Q: The target is Peptidase M20 domain-containing protein C757.05c from Schizosaccharomyces pombe.

Target sequence: GPLNFGYLSWGQHSILEQDSVQLISHQSLLPAGDNLISLHKSLVEIESLGGNEVNVSDFLKSYLESKGLTVELQRVSSNPTVRDNVYAYLGSQRNTKVVLTSHIDTVNPFLPYYIEGDKIHGRGSCDAKSSVAAQIFAMLELMSEGKVQEGDLSLLFVVGEEIDGIGMKTVANKLNADWEVAIFGEPTENKLGVGHKGNFRFDVYAHGKACHSGYPQEGFSAIEFLLRQCVKLMDTDLPKSKLLGPSTINIGTIEGGAAANILAAEAKAEVFIRVAEDIETIRDIAEDLFDTEHSEIKVIQYSPPQYLDYDIPGMDTVVLAYATDIPYLSDRKMKIYLFGPGSIREAHGPNEYVTFSQLFEGLNGYKRMVMYNLR

Starting minibinder: DEVEITVTYNGETYTYQFETPRTSIYYILLLLYRIARRGAKEVTITVTSEDPEALELLAEAIKAALELLGYKSVEITVEGNKVTITAKEGLPSPEELKKALQEALELIEKLEKE

A: Every structure and outcome here is predicted by a model, with nothing measured experimentally.

Q: What comes of swapping tyrosine 27 to glutamine and arginine 34 to leucine in the binder's first helix?

A: The candidate ranks worse than the start, and neither swap is kept. It gives up an aromatic ring and a positive charge, but neither design is placed reliably on the target, so contacts cannot explain the result.

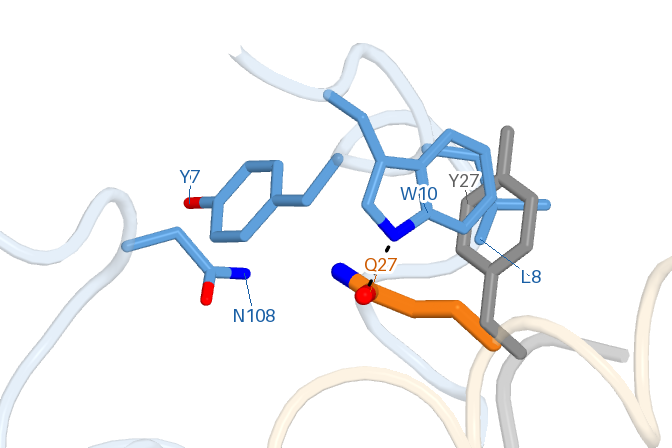
Tyrosine 27 to glutamine, with the old binder overlaid on the new pose, the old side chain gray, the new one orange, and target Tyr7, Leu8, Trp10 and Asn108 blue. Each close-up shows one of several predicted models, with close polar atoms joined by dashes; the text goes by what most predictions agree on, which may be fewer bonds.

Q: And threonine 15 to histidine with phenylalanine 18 to tryptophan, in the second strand?

A: This pair is predicted to weaken binding, so the start remains the best design so far. Both side chains grow, but the binding position is still uncertain and neither swap can be singled out.

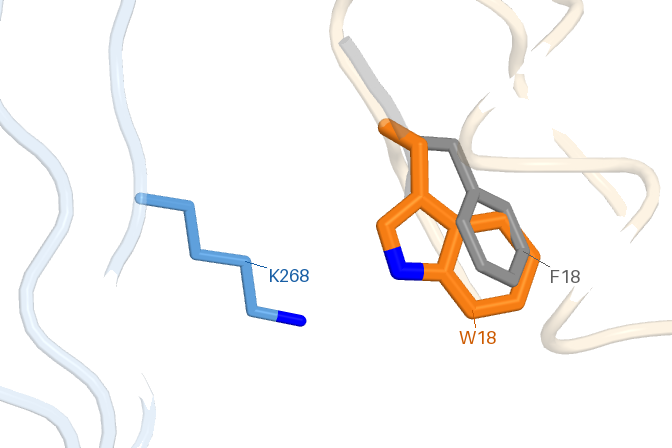
Phenylalanine 18 to tryptophan, with target Lys268 and the old binder overlaid on the new pose.

Q: What about leucine 30 to isoleucine in the first helix, plus glutamine 102 to arginine in the third?

A: That ranks better and becomes the best design so far. The binder now has a defined position, with its Ile30 against Thr281, Asp284, Ile285 and Asp288 on a target helix, and its Arg102 forming a salt bridge to Asp288. A branched hydrophobic side chain and a positive charge plausibly suit this partly greasy, partly acidic surface, though their separate contributions are unknown.

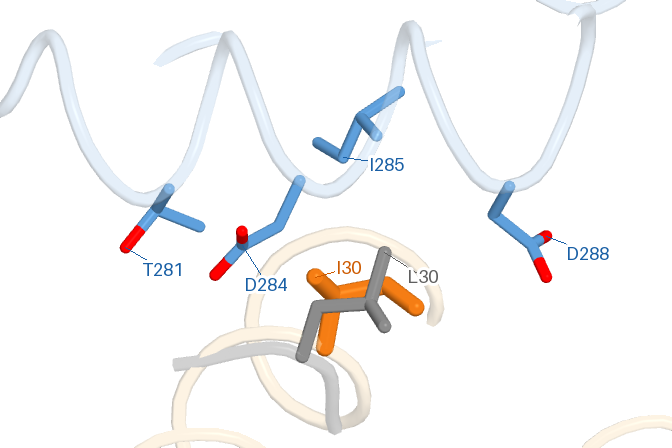
Leucine 30 to isoleucine, with target Thr281, Asp284, Ile285 and Asp288.

Q: Building on that, how does tyrosine 27 to leucine fare?

A: It is expected to be a far weaker binder and is dropped. The binder's Tyr27 lies against target Leu238, Pro239, Asp278, Thr281 and Ile285, and hydrogen bonds to the side chain and backbone of Asp278. With leucine the placement becomes unreliable, suggesting that this patch needs a broad ring to cover it.

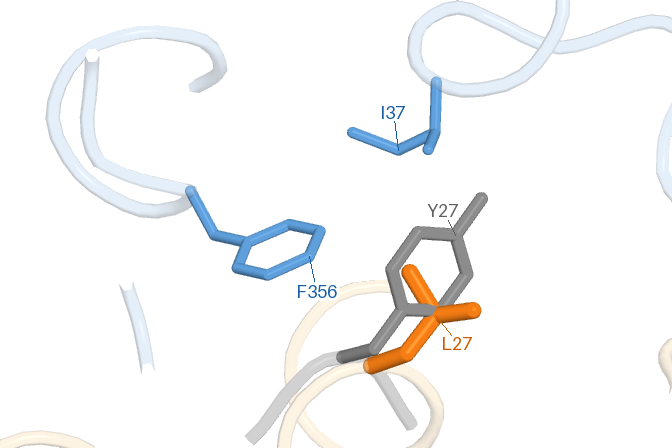
Tyrosine 27 to leucine, with target Ile37 and Phe356 and the old binder overlaid on the new pose.

Q: What if the binder's glutamate 2 goes to tyrosine and tyrosine 16 to histidine?

A: It probably ranks worse, and neither swap stays. Beforehand, Glu2 reaches from a loop to form a salt bridge with target Lys240, while Tyr16 rests on target Pro239 and hydrogen bonds to Asp278. The candidate has no dependable binding position. Losing either the charge or the phenol ring could be responsible.

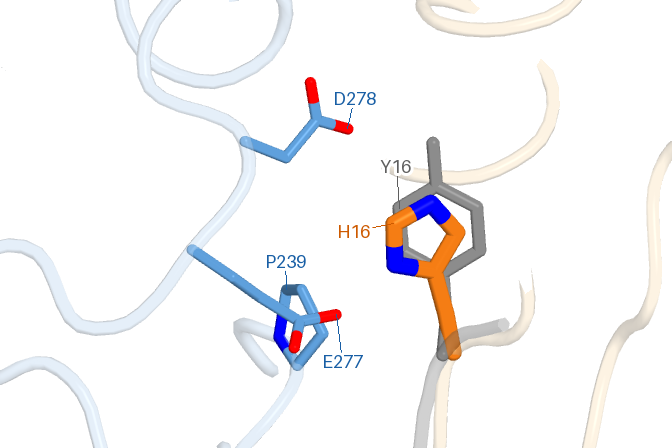
Tyrosine 16 to histidine, with target Pro239, Glu277 and Asp278.

Q: How about serine 24 to glycine, early in the first helix?

A: That is predicted to destabilize the complex greatly, so serine stays. The binder's Ser24 only grazes target Asp237, which hardly explains why the glycine version loses its defined placement. Glycine's flexibility may unsettle the helix.

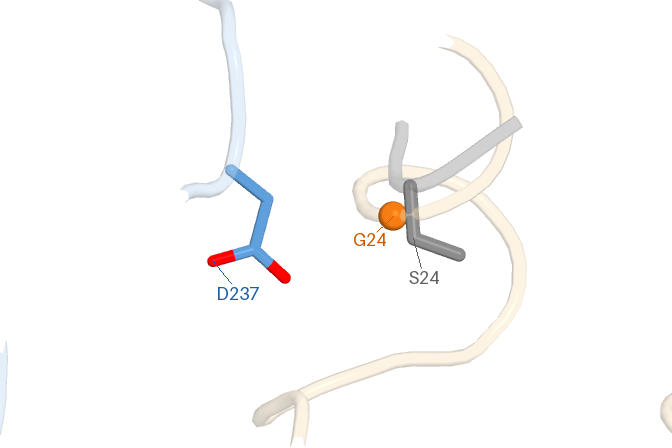
Serine 24 to glycine, with target Asp237.

Q: What does phenylalanine 18 to tyrosine do?

A: The candidate ranks far worse and is set aside. The binder's Phe18 nestles against Asp237, Leu238 and Pro239 in a target loop, whereas the tyrosine version cannot be placed with confidence. The added hydroxyl may lack room or a hydrogen bonding partner.

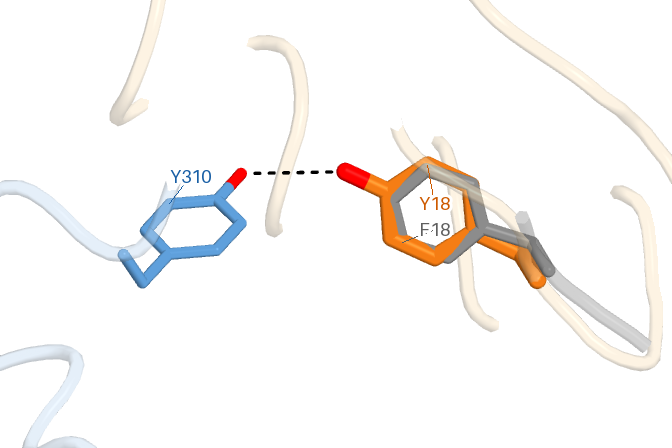
Phenylalanine 18 to tyrosine, with target Tyr310 and the old binder overlaid on the new pose.

Q: And glutamate 19 to aspartate, in the loop after that strand, together with tyrosine 27 to phenylalanine?

A: A far stronger binder is expected, and this becomes the best design so far. Like the glutamate, Asp19 has a backbone hydrogen bond to target Asp237 and a salt bridge to Lys240. Phe27 still meets target Pro239, Asp278, Thr281 and Ile285, but loses the Leu238 contact and the hydrogen bonds to Asp278.

Given the leucine result, the ring seems to matter more than the hydroxyl. Burying a hydroxyl can be costly, and a shorter acid has less motion to lose on binding, so either swap could contribute.

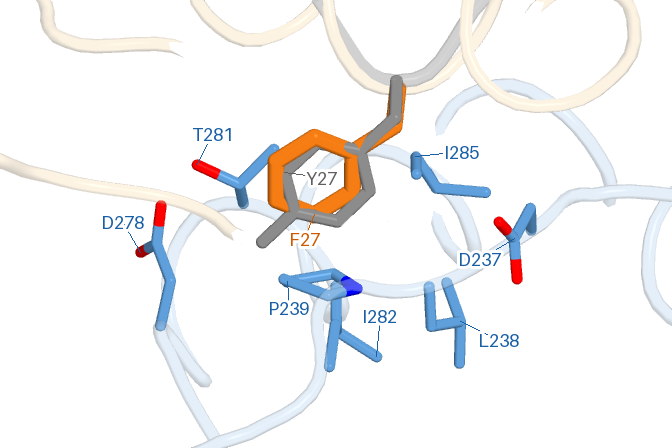
Tyrosine 27 to phenylalanine, with target residues including Leu238, Pro239, Asp278, Thr281 and Ile285.

Q: From there, what happens with serine 24 to glutamate?

A: Binding is predicted to weaken, and the swap is dropped. Where serine brushed target Asp237, glutamate brings a like charge close, probably causing repulsion. The binder's Asp19 also loses its backbone hydrogen bond to Asp237. At target Lys240, binder Asp1 takes over the salt bridge from Glu2, and Gln17 loses its packing.

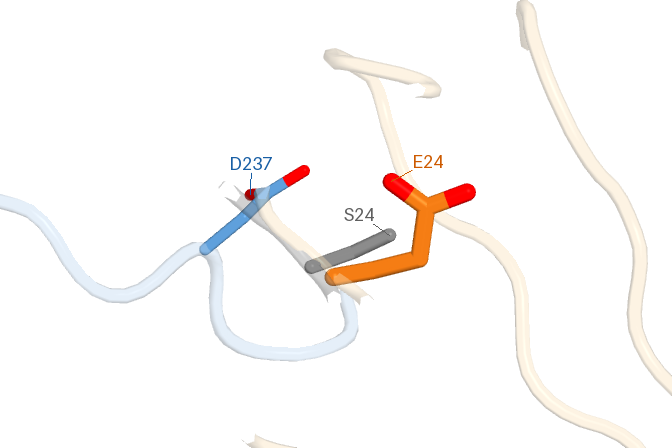
Serine 24 to glutamate, with target Asp237.

Q: What about phenylalanine 18 to leucine, with aspartate 19 back to glutamate?

A: This ranks far worse, so neither is carried forward. Leu18 touches the same target loop residues as phenylalanine, and Glu19 keeps the salt bridge to target Lys240. Elsewhere, binder Thr23 and Ser24 gain hydrogen bonds to target Asp237, but salt bridges vanish between binder Arg34 and target Asp284, and between binder Glu109 and target Lys232. Leucine may fill the space less well and shift the interface, although the longer acid could share the blame.

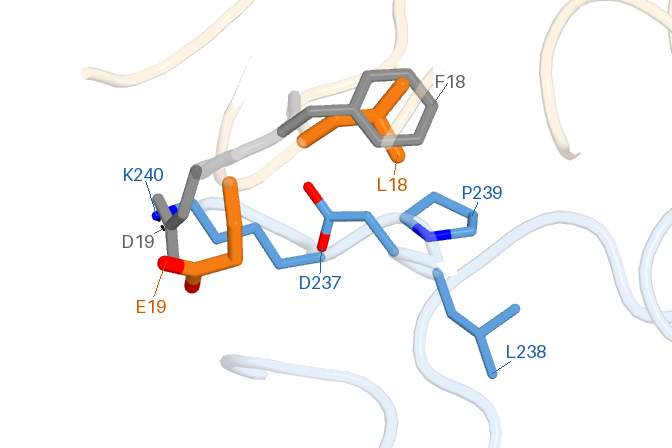
Phenylalanine 18 to leucine and aspartate 19 to glutamate, with target Asp237, Leu238, Pro239 and Lys240.

Q: How does threonine 23 to lysine fare, near the start of the first helix?

A: It is predicted to stabilize the complex and joins the best design so far. Lys23 retains threonine's contact with target Asp235 and its backbone hydrogen bond to Asp237, and now also lies against Asp237. A long, positive side chain plausibly suits this acidic stretch, though it makes no salt bridge. Meanwhile, binder Arg34 settles against target Asp284 and gives up a salt bridge to Asp278.

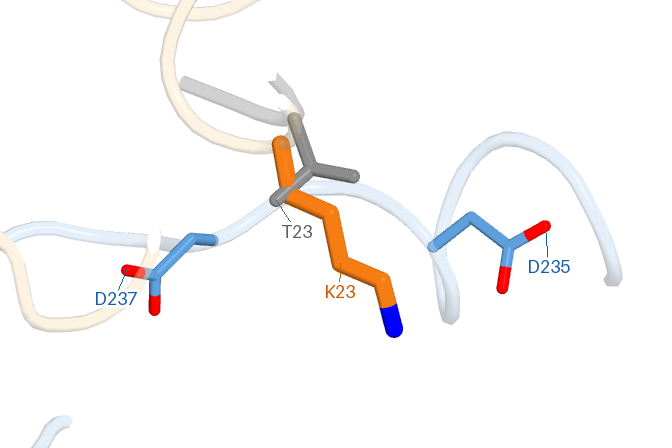
Threonine 23 to lysine, with target Asp235 and Asp237.

Q: And arginine 102 to tyrosine?

A: The ranking is essentially unchanged, and arginine stays. Its salt bridge to target Asp288 gives way to a glancing contact, so that bridge appears dispensable here. Binder Arg34 also rearranges, trading its salt bridge with target Glu280 for one with Asp278.

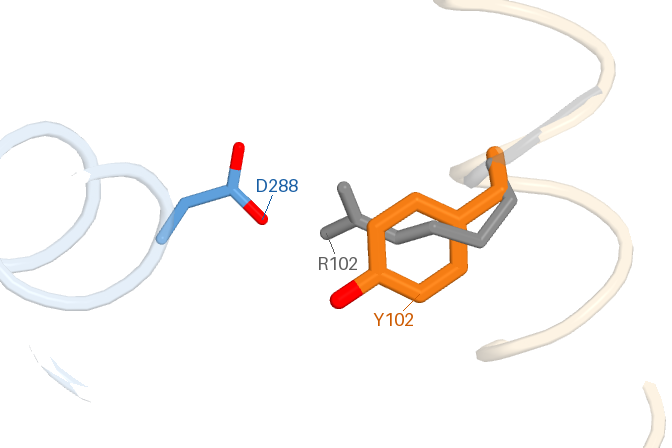
Arginine 102 to tyrosine, with target Asp288.

Q: What follows from arginine 34 to asparagine with arginine 102 to lysine?

A: The candidate is expected to be a weaker binder and is not kept. Arg34 forms salt bridges with target Glu280 and Asp284 and a hydrogen bond with Thr281, while the shorter, neutral Asn34 only hydrogen bonds to Asp284. Lys102 makes no lasting contact with the target. Since tyrosine is tolerated at 102, losing Arg34 is the likelier cause, though this pair does not isolate it.

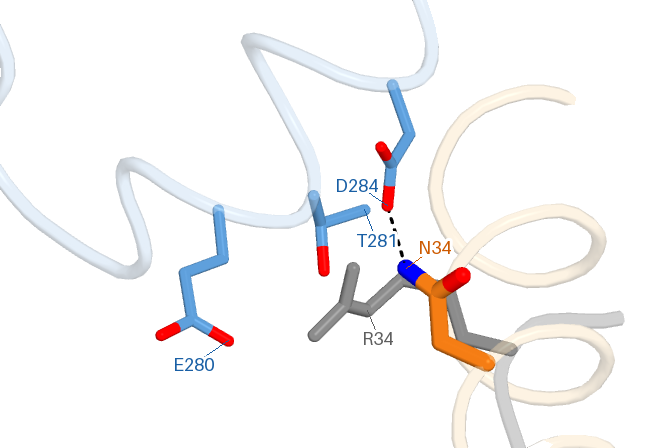
Arginine 34 to asparagine, with target Glu280, Thr281 and Asp284.

Q: What about serine 24 to tyrosine?

A: Predicted binding weakens sharply, so serine is retained. Tyrosine likewise only skims target Asp237, so the local contact explains little. Farther along, binder Ile30 loses touch with target Thr281, and binder Arg34 shifts a salt bridge from target Glu280 to Asp278. With glycine and glutamate also ranking worse, a small polar side chain may best support this end of the helix.

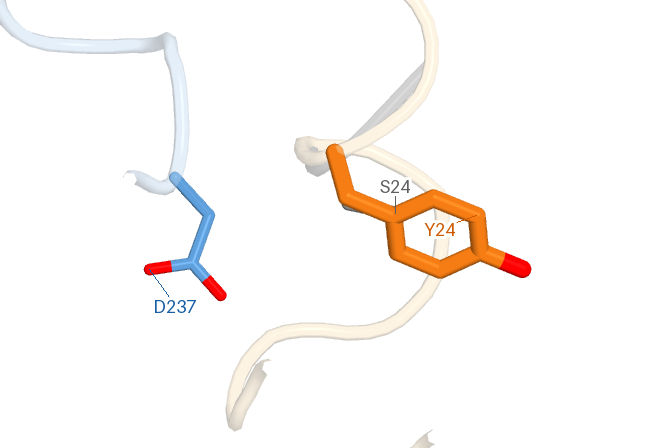
Serine 24 to tyrosine, with target Asp237.

Q: Which design ranks best overall?

A: The one combining glutamate 19 to aspartate, threonine 23 to lysine, tyrosine 27 to phenylalanine, leucine 30 to isoleucine and glutamine 102 to arginine. It ranks far better than the start, and its interface is predicted with confidence.

Its sequence: DEVEITVTYNGETYTYQFDTPRKSIYFILILLYRIARRGAKEVTITVTSEDPEALELLAEAIKAALELLGYKSVEITVEGNKVTITAKEGLPSPEELKKALREALELIEKLEKE

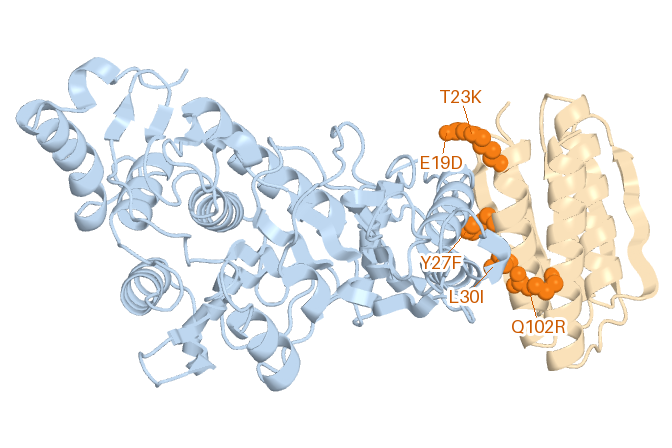
The final complex, with the target pale blue, the binder pale orange and side chains that differ from the start as orange spheres.

Q: What does this target want from a binder?

A: The predictions favor phenylalanine at binder positions 18 and 27, covering the target loop around Pro239 and the helix face at Thr281 and Ile285. Binder Tyr16, Tyr26 and Ile30 extend that surface. Around it, they favor complementary charges: binder Glu2 and Asp19 for target Lys240, Lys23 beside target Asp235 and Asp237, and Arg34 for target Glu280 and Asp284, with binder Arg37 also reaching Asp284. Position 102 accepts arginine or tyrosine.

They disfavor tyrosine at 18, leucine at 27, and glycine, glutamate or tyrosine at 24, where serine is preferred despite its slight contact. Leucine at 18 and asparagine at 34 also look unfavorable, though each appears only alongside another swap.